The surface covered by this nanobody on its target, a bacterial methylated-DNA--[protein]-cysteine S-methyltransferase, combines an exposed strand edge, a hydrophobic patch beside it and a helix bearing lysines. Every statement about binding here comes from computation rather than experiment, as does every structure.

Target sequence: MAITQKDGIGYEGPVLFAFDGAELCFLGLTDQQADLQKHFPQSALAPATNVQLKAAKNWLLTGEDAPAMTLYGTAFQQKVWKELLKIPCGKTVTYQYVAEKIGKPKAVRAVGSAVGKNPLSVFVPCHRVVHTSGGKVNYGWGAEIKLQLLTFESLL

Starting nanobody: QVKLEESGGGLVQAGGSLRLSCAASGSITDDDYVGWFRQAPGKEREFVADILWSGLIKYYADSVKGRFTIYRDNYKNTVYLQMNSLKPEDTAVYYCNAKNMFTGVQYWGQGTQVTVSS

Computed backbone of the complex, before any changes:
Amino acid sequence: MAITQKDGIGYEGPVLFAFDGAELCFLGLTDQQADLQKHFPQSALAPATNVQLKAAKNWLLTGEDAPAMTLYGTAFQQKVWKELLKIPCGKTVTYQYVAEKIGKPKAVRAVGSAVGKNPLSVFVPCHRVVHTSGGKVNYGWGAEIKLQLLTFESLL
Amino acid sequence: QVKLEESGGGLVQAGGSLRLSCAASGSITDDDYVGWFRQAPGKEREFVADILWSGLIKYYADSVKGRFTIYRDNYKNTVYLQMNSLKPEDTAVYYCNAKNMFTGVQYWGQGTQVTVSS
């Protein structure tokens, strides 16, 4: 497990990285180990090396040299997360759009659940998924952080 | 345009290991996922693992976490699935799949049988 600070994505609060071997498996906008444990309650995750931490921090600052990553999840979650990876910086899509793109147009609530269980915040850009009316803002790390990320991306 | 050829299946005792290979011929790009699905008798085909061809990201089903490892050979157009701690529940035909993340165009191999005896 690793704890770090983050800037360069429009968010300057704490960031927590976790690695499974050489591959990043968790990125949370938090300093709370409990949030990592929610995603990996039965895993013996090894502490990140200084090299891994520096690489992950550099990627968040610059967008370059992303560490290799691993995602674990249900087939449905992985379909959702793969669709999210296609959303470019500076763009948003709706939960309904994601449901339609994965061939499950009636599964909007299940898509929302899968979006919220994304273990790799920022890299898998769940913050780019929004409601159609634009009134309510949901994000696992809070609406304020999501708005910070989206505002920063809109200026790029 | 892409052909996928699986190998490495067979019969193994519970707790044992096998390594599946999927050799790809044709045009595989960095935007293609290449990996494995499996189908047991009377069940739907289910996702096992895949890797983005660039090597950047891997995906695993929860059922194989910690037991299976997917990886790519940098010099061959080949993806491997190392299967450790095999269980009778892993018995299935394993199919290689390649799918472009943007177009959705996909290709399937013919499958290789894996049988895990108790």

Residues are numbered sequentially along each chain, not by an antibody scheme. The binder's CDR2 and the framework after it pair, backbone to backbone, with target M69, L71 and G73, while binder I57 rests against target M69, L71 and F123. Salt bridges join binder D50 to target K82 and binder K58 to target E23, and CDR3 reaches target K86 on the helix. This design is the first baseline, meaning the best design so far.

## Step 1: M101W

M101W is predicted to weaken affinity for the target greatly. In the baseline, M101 of CDR3 hydrogen-bonds through its backbone to target K86. With tryptophan, no reliable bound arrangement emerges. A backbone bond needs no particular side chain, so the likely difficulty is fitting a large, rigid indole beside the helix.

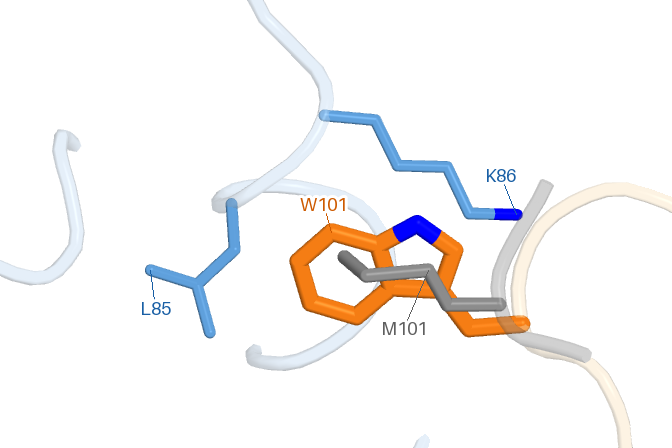
M101W beside target L85 and K86, with the old side chain in gray, the new one in orange and target residues in blue. The close-ups each come from a single predicted structure, whose polar contacts are dashed; the description keeps to bonds found in a majority of the models.

## Step 2: L56Y

When L56Y is introduced into the baseline, predicted binding declines sharply. Binder L56 lies against target A66 and F123, and its backbone pairs with target M69. The variant cannot be placed with confidence; perhaps the longer, polar-tipped ring does not fit without disturbing that pairing.

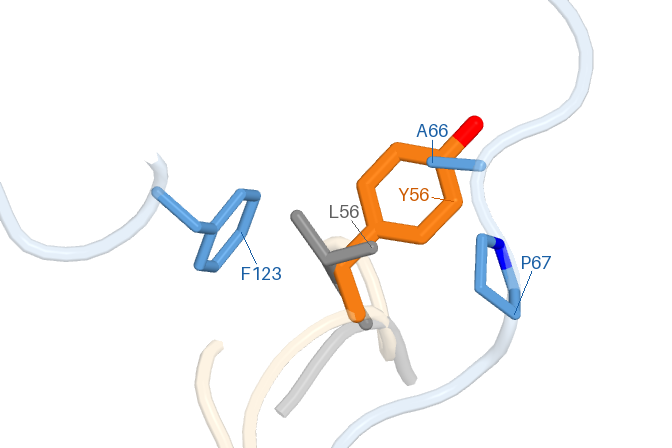
L56Y with target A66, P67 and F123.

## Step 3: D50Y

The computed affinity conferred by D50Y trails that of the baseline by far. Binder D50 offers a negative charge to target K82, whereas tyrosine is neutral and much larger. The new pose is uncertain, but a lost salt bridge is a plausible cause.

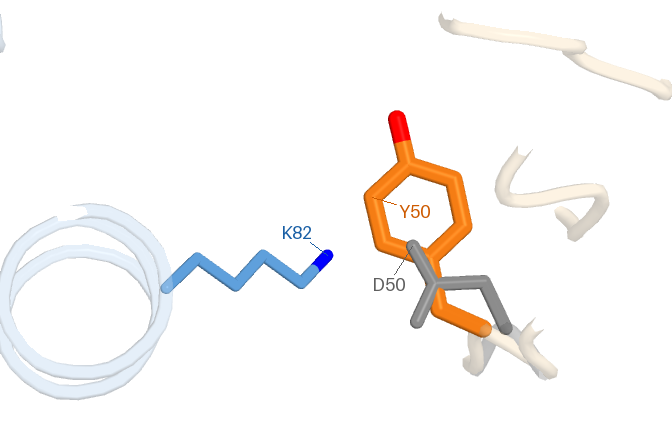
D50Y near target K82, with the variant laid onto the earlier design's pose.

## Step 4: G55Y

G55Y is expected to weaken affinity severely. The binder's glycine only grazes target A68, while the tyrosine reaches target F123. Binder L56 gives up F123 for target A68, binder F47 leaves target Q78, and binder Y60 loses its backbone bond to target L71. Although binder M101 gains packing against target L85 and K86, the new ring seems to displace better interactions than it creates.

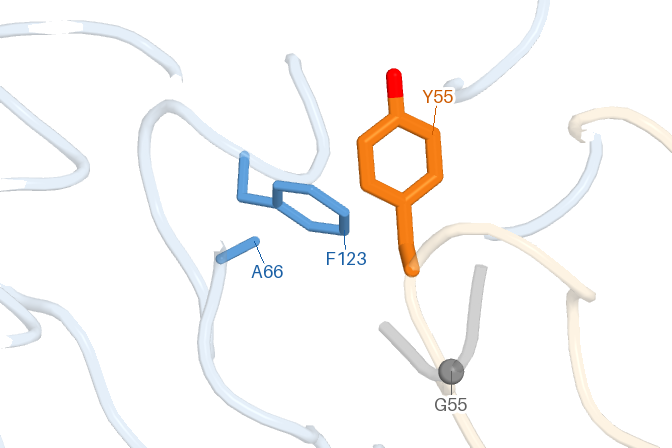
G55Y with target A66 and F123, the old binder laid onto the new pose.

## Step 5: L56D/I57F/Y59L

When L56D/I57F/Y59L enters the baseline, modelled binding falls steeply. Binder L56 and I57 cover the hydrophobic patch, and binder Y59 spans target L71, Q78 and K82. No dependable complex is found for the variant. A carboxylate beside nonpolar groups may be costly, but the effects of the three mutations cannot be separated here.

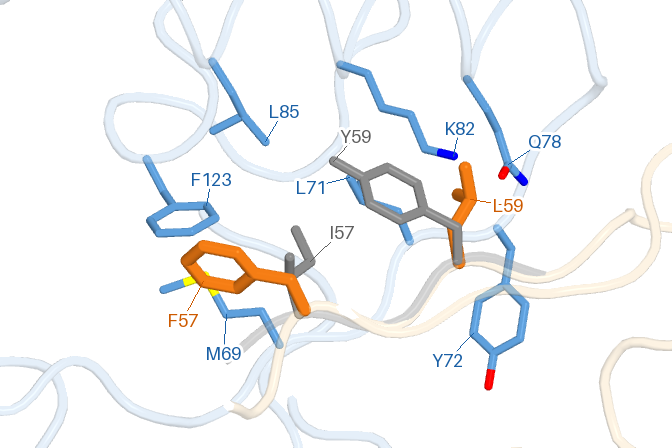
I57F and Y59L laid onto the earlier design's pose, near target M69, L71, Q78, K82 and F123.

## Step 6: D50S

The predicted affinity with D50S falls far short of the baseline's, and the binding mode is unresolved. Serine is small and polar, but cannot form the salt bridge to target K82. Since small and large neutral replacements both fare badly, the charge is probably what matters.

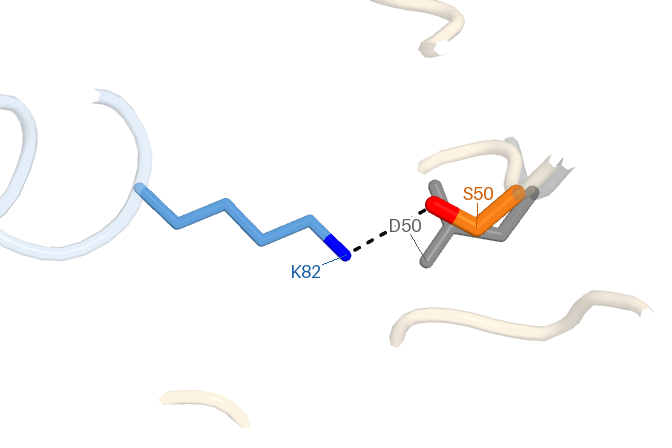
D50S beside target K82.

## Step 7: I57L/Y59F/M101L

I57L/Y59F/M101L is predicted to improve affinity, and becomes the baseline. Binder L57 still meets target M69, L71 and F123, and binder F59 still meets target L71, Q78 and K82. Binder L101 lies against target K86, where methionine made a backbone hydrogen bond. These conservative changes may refine the nonpolar fit, though none can be credited alone.

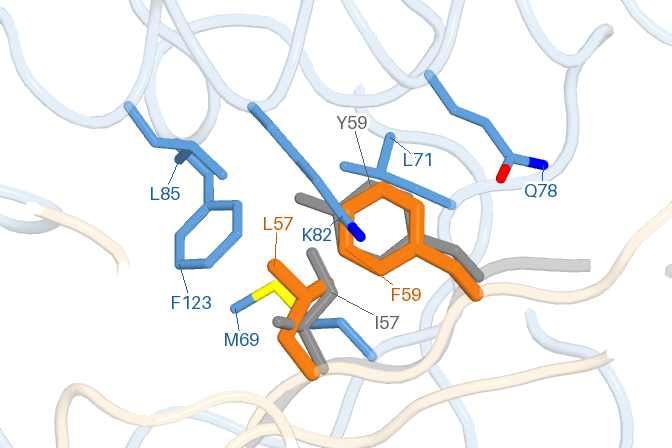
I57L and Y59F among target M69, L71, Q78, K82, L85 and F123.

## Step 8: Y33F

When Y33F is added, computed binding improves, and the mutation is kept. Either ring at this CDR1 position rests on target K82, so the contacts do not explain the gain. One possibility is that phenylalanine suits the lysine's hydrocarbon stem without the cost of stripping water from a hydroxyl.

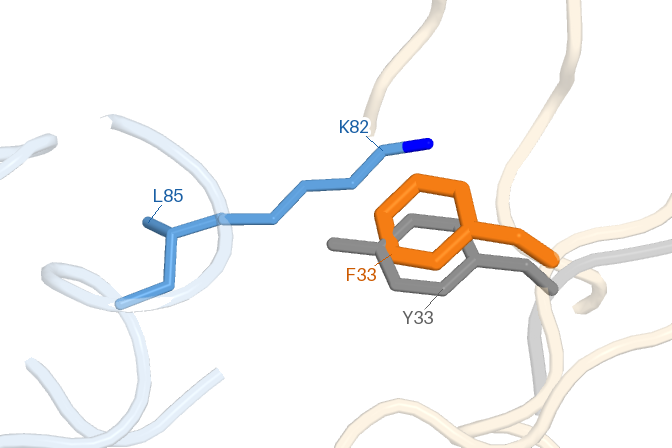
Y33F with target K82 and L85.

## Step 9: L52W/L56Y/K58F

The expected affinity of L52W/L56Y/K58F lies far below that of the baseline, and no trustworthy pose results. The set enlarges binder L52, which touches target M1, and removes the charge that pairs with target E23. It also repeats L56Y, which was damaging alone and could be sufficient cause.

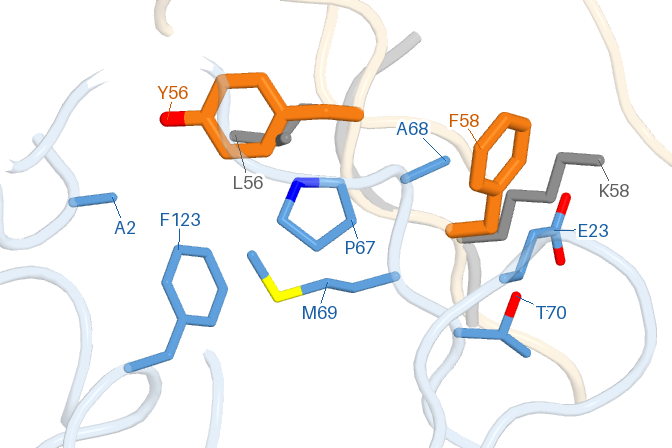
K58F and L56Y near target E23, A68, M69, T70 and F123.

## Step 10: L56I/K58Y/F102R

L56I/K58Y/F102R leaves predicted affinity about as it is, and is not carried forward. Binder I56 loses the packing with target A66 and F123. Binder Y58 forfeits the salt bridge but lies against target E23 and T70. Binder R102 only brushes target L85 and K86, where phenylalanine rested on the lysine. The backbone bonds to target M69 and L71 survive, suggesting some latitude in side chains while the strands stay paired, although gains and losses may also cancel.

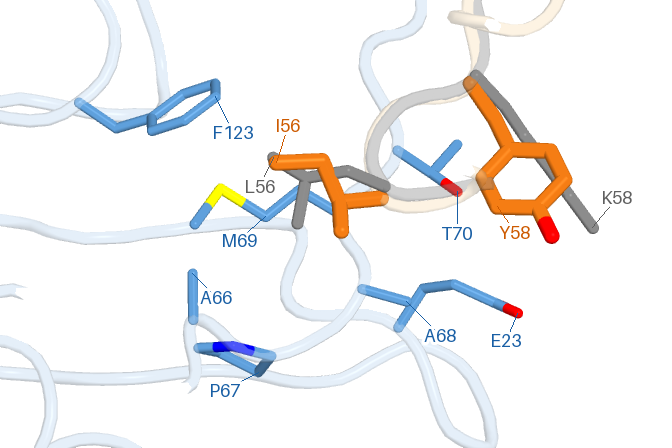
K58Y and L56I near target E23, A66, M69, T70 and F123.

## Step 11: K99L

When K99L is introduced, modelled binding strengthens, and the mutation joins the baseline. K99 of CDR3 has no lasting contact with the target, and leucine only just reaches target K82. So little new packing suggests another cause, perhaps the removal of a positive charge near the target's lysines.

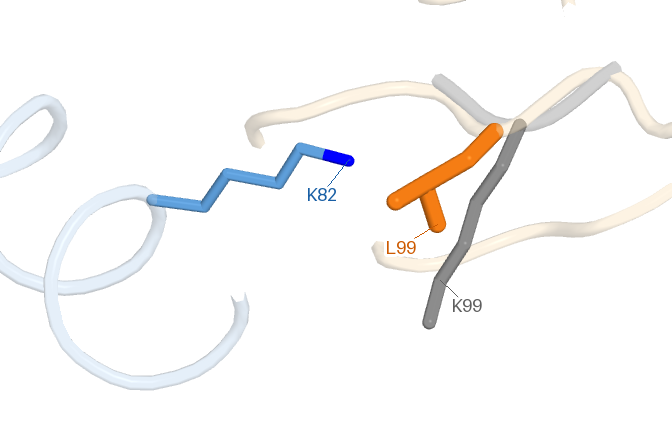
K99L near target K82.

## Step 12: G55V

The computed affinity conferred by G55V trails the baseline's. Valine, like glycine, merely skims target A68, so the contacts offer no explanation. Taken with G55Y, the result suggests that this part of CDR2 benefits from glycine's small size or backbone freedom.

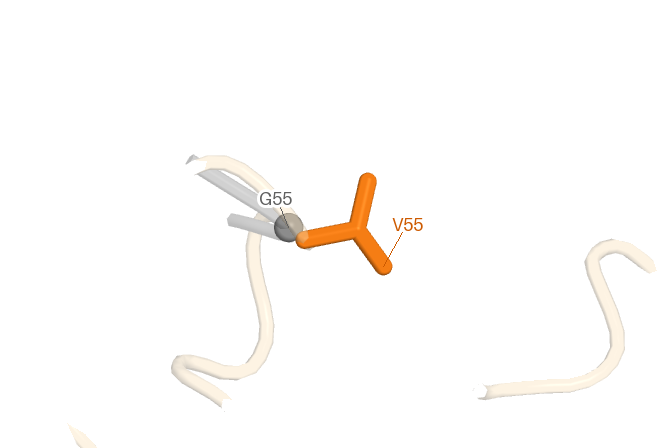
G55V, with no target residue close enough to be drawn.

## Step 13: L57D/K58H/L99Q

L57D/K58H/L99Q is predicted to weaken affinity drastically, with no well-defined complex. Aspartate puts a charge where binder L57 meets the hydrophobic patch, a mostly neutral histidine replaces the partner of target E23, and glutamine replaces the leucine near target K82. Burying the charge is a likely penalty, but it is not tested alone.

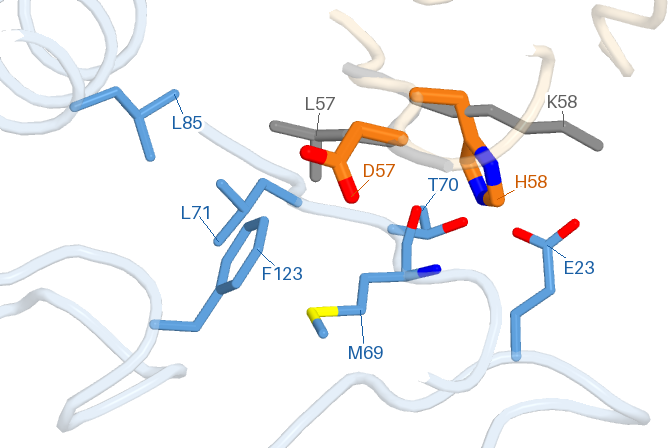
L57D and K58H laid onto the earlier design's pose, near target E23, M69, L71 and F123.

## Step 14: L57F

When L57F is made in the baseline, expected binding declines. The ring keeps leucine's contacts with target M69 and L71 and reaches target L85 and V124, but loses target F123. Binder L56 also leaves F123, settling against target M69, and binder D62 loses its backbone pairing with target G73. The extra volume appears to shift the neighboring chain.

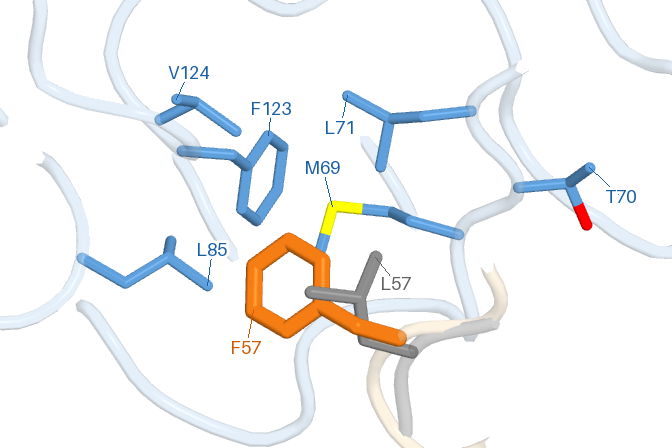
L57F among target M69, L71, L85, F123 and V124.

## Step 15: L57P

The predicted affinity of L57P is far lower than the baseline's. Proline retains leucine's partners and adds target L85. However, the backbone pairings of binder L56 with target M69 and binder D62 with target G73 disappear, and L56 trades target F123 for A68. Proline's constrained backbone probably distorts the strand, a cost that side-chain packing does not repay.

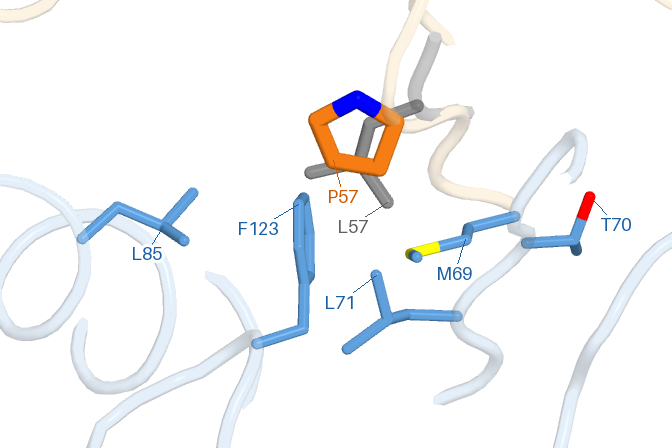
L57P among target M69, T70, L71, L85 and F123.

## What the surface favors

The best design carries Y33F/I57L/Y59F/K99L/M101L. It has a confidently modelled interface and is predicted to bind far better than the starting nanobody.

Final sequence: QVKLEESGGGLVQAGGSLRLSCAASGSITDDDFVGWFRQAPGKEREFVADILWSGLLKFYADSVKGRFTIYRDNYKNTVYLQMNSLKPEDTAVYYCNALNLFTGVQYWGQGTQVTVSS

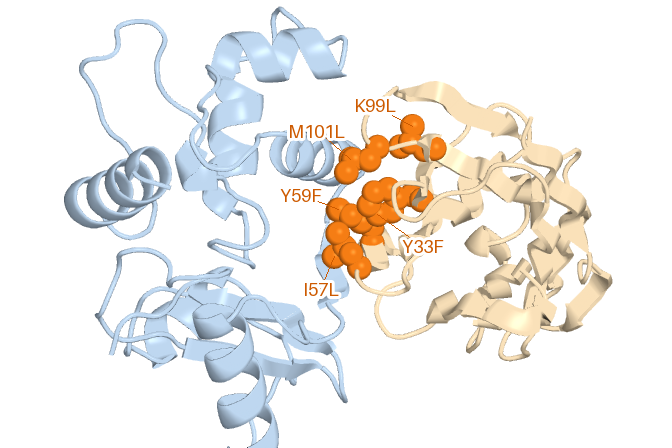
The final complex, with the target in pale blue, the binder in pale orange and side chains that differ from the start as orange spheres.

The predictions favor a binder whose positions 56, 58, 60 and 62 keep their backbone pairing with target M69, L71 and G73. Leucines at binder 56 and 57 suit the patch around target F123, with glycine preceding them at 55. Aspartate at binder 50 appears important for its salt bridge to target K82. Lysine at binder 58 complements target E23, although tyrosine is tolerated in one combination.

Along the target helix, the predictions otherwise favor nonpolar side chains. Binder F33, F59 and L101 gather around target K82, with F59 also reaching target W81, while binder L101 and F102 cover target K86. Nearby, leucine is preferred to lysine at binder 99. The binder changes to avoid, on these predictions, are loss of the charge at 50, larger residues at 55, tyrosine at 56, tryptophan at 101, and phenylalanine, proline or probably a charge at 57.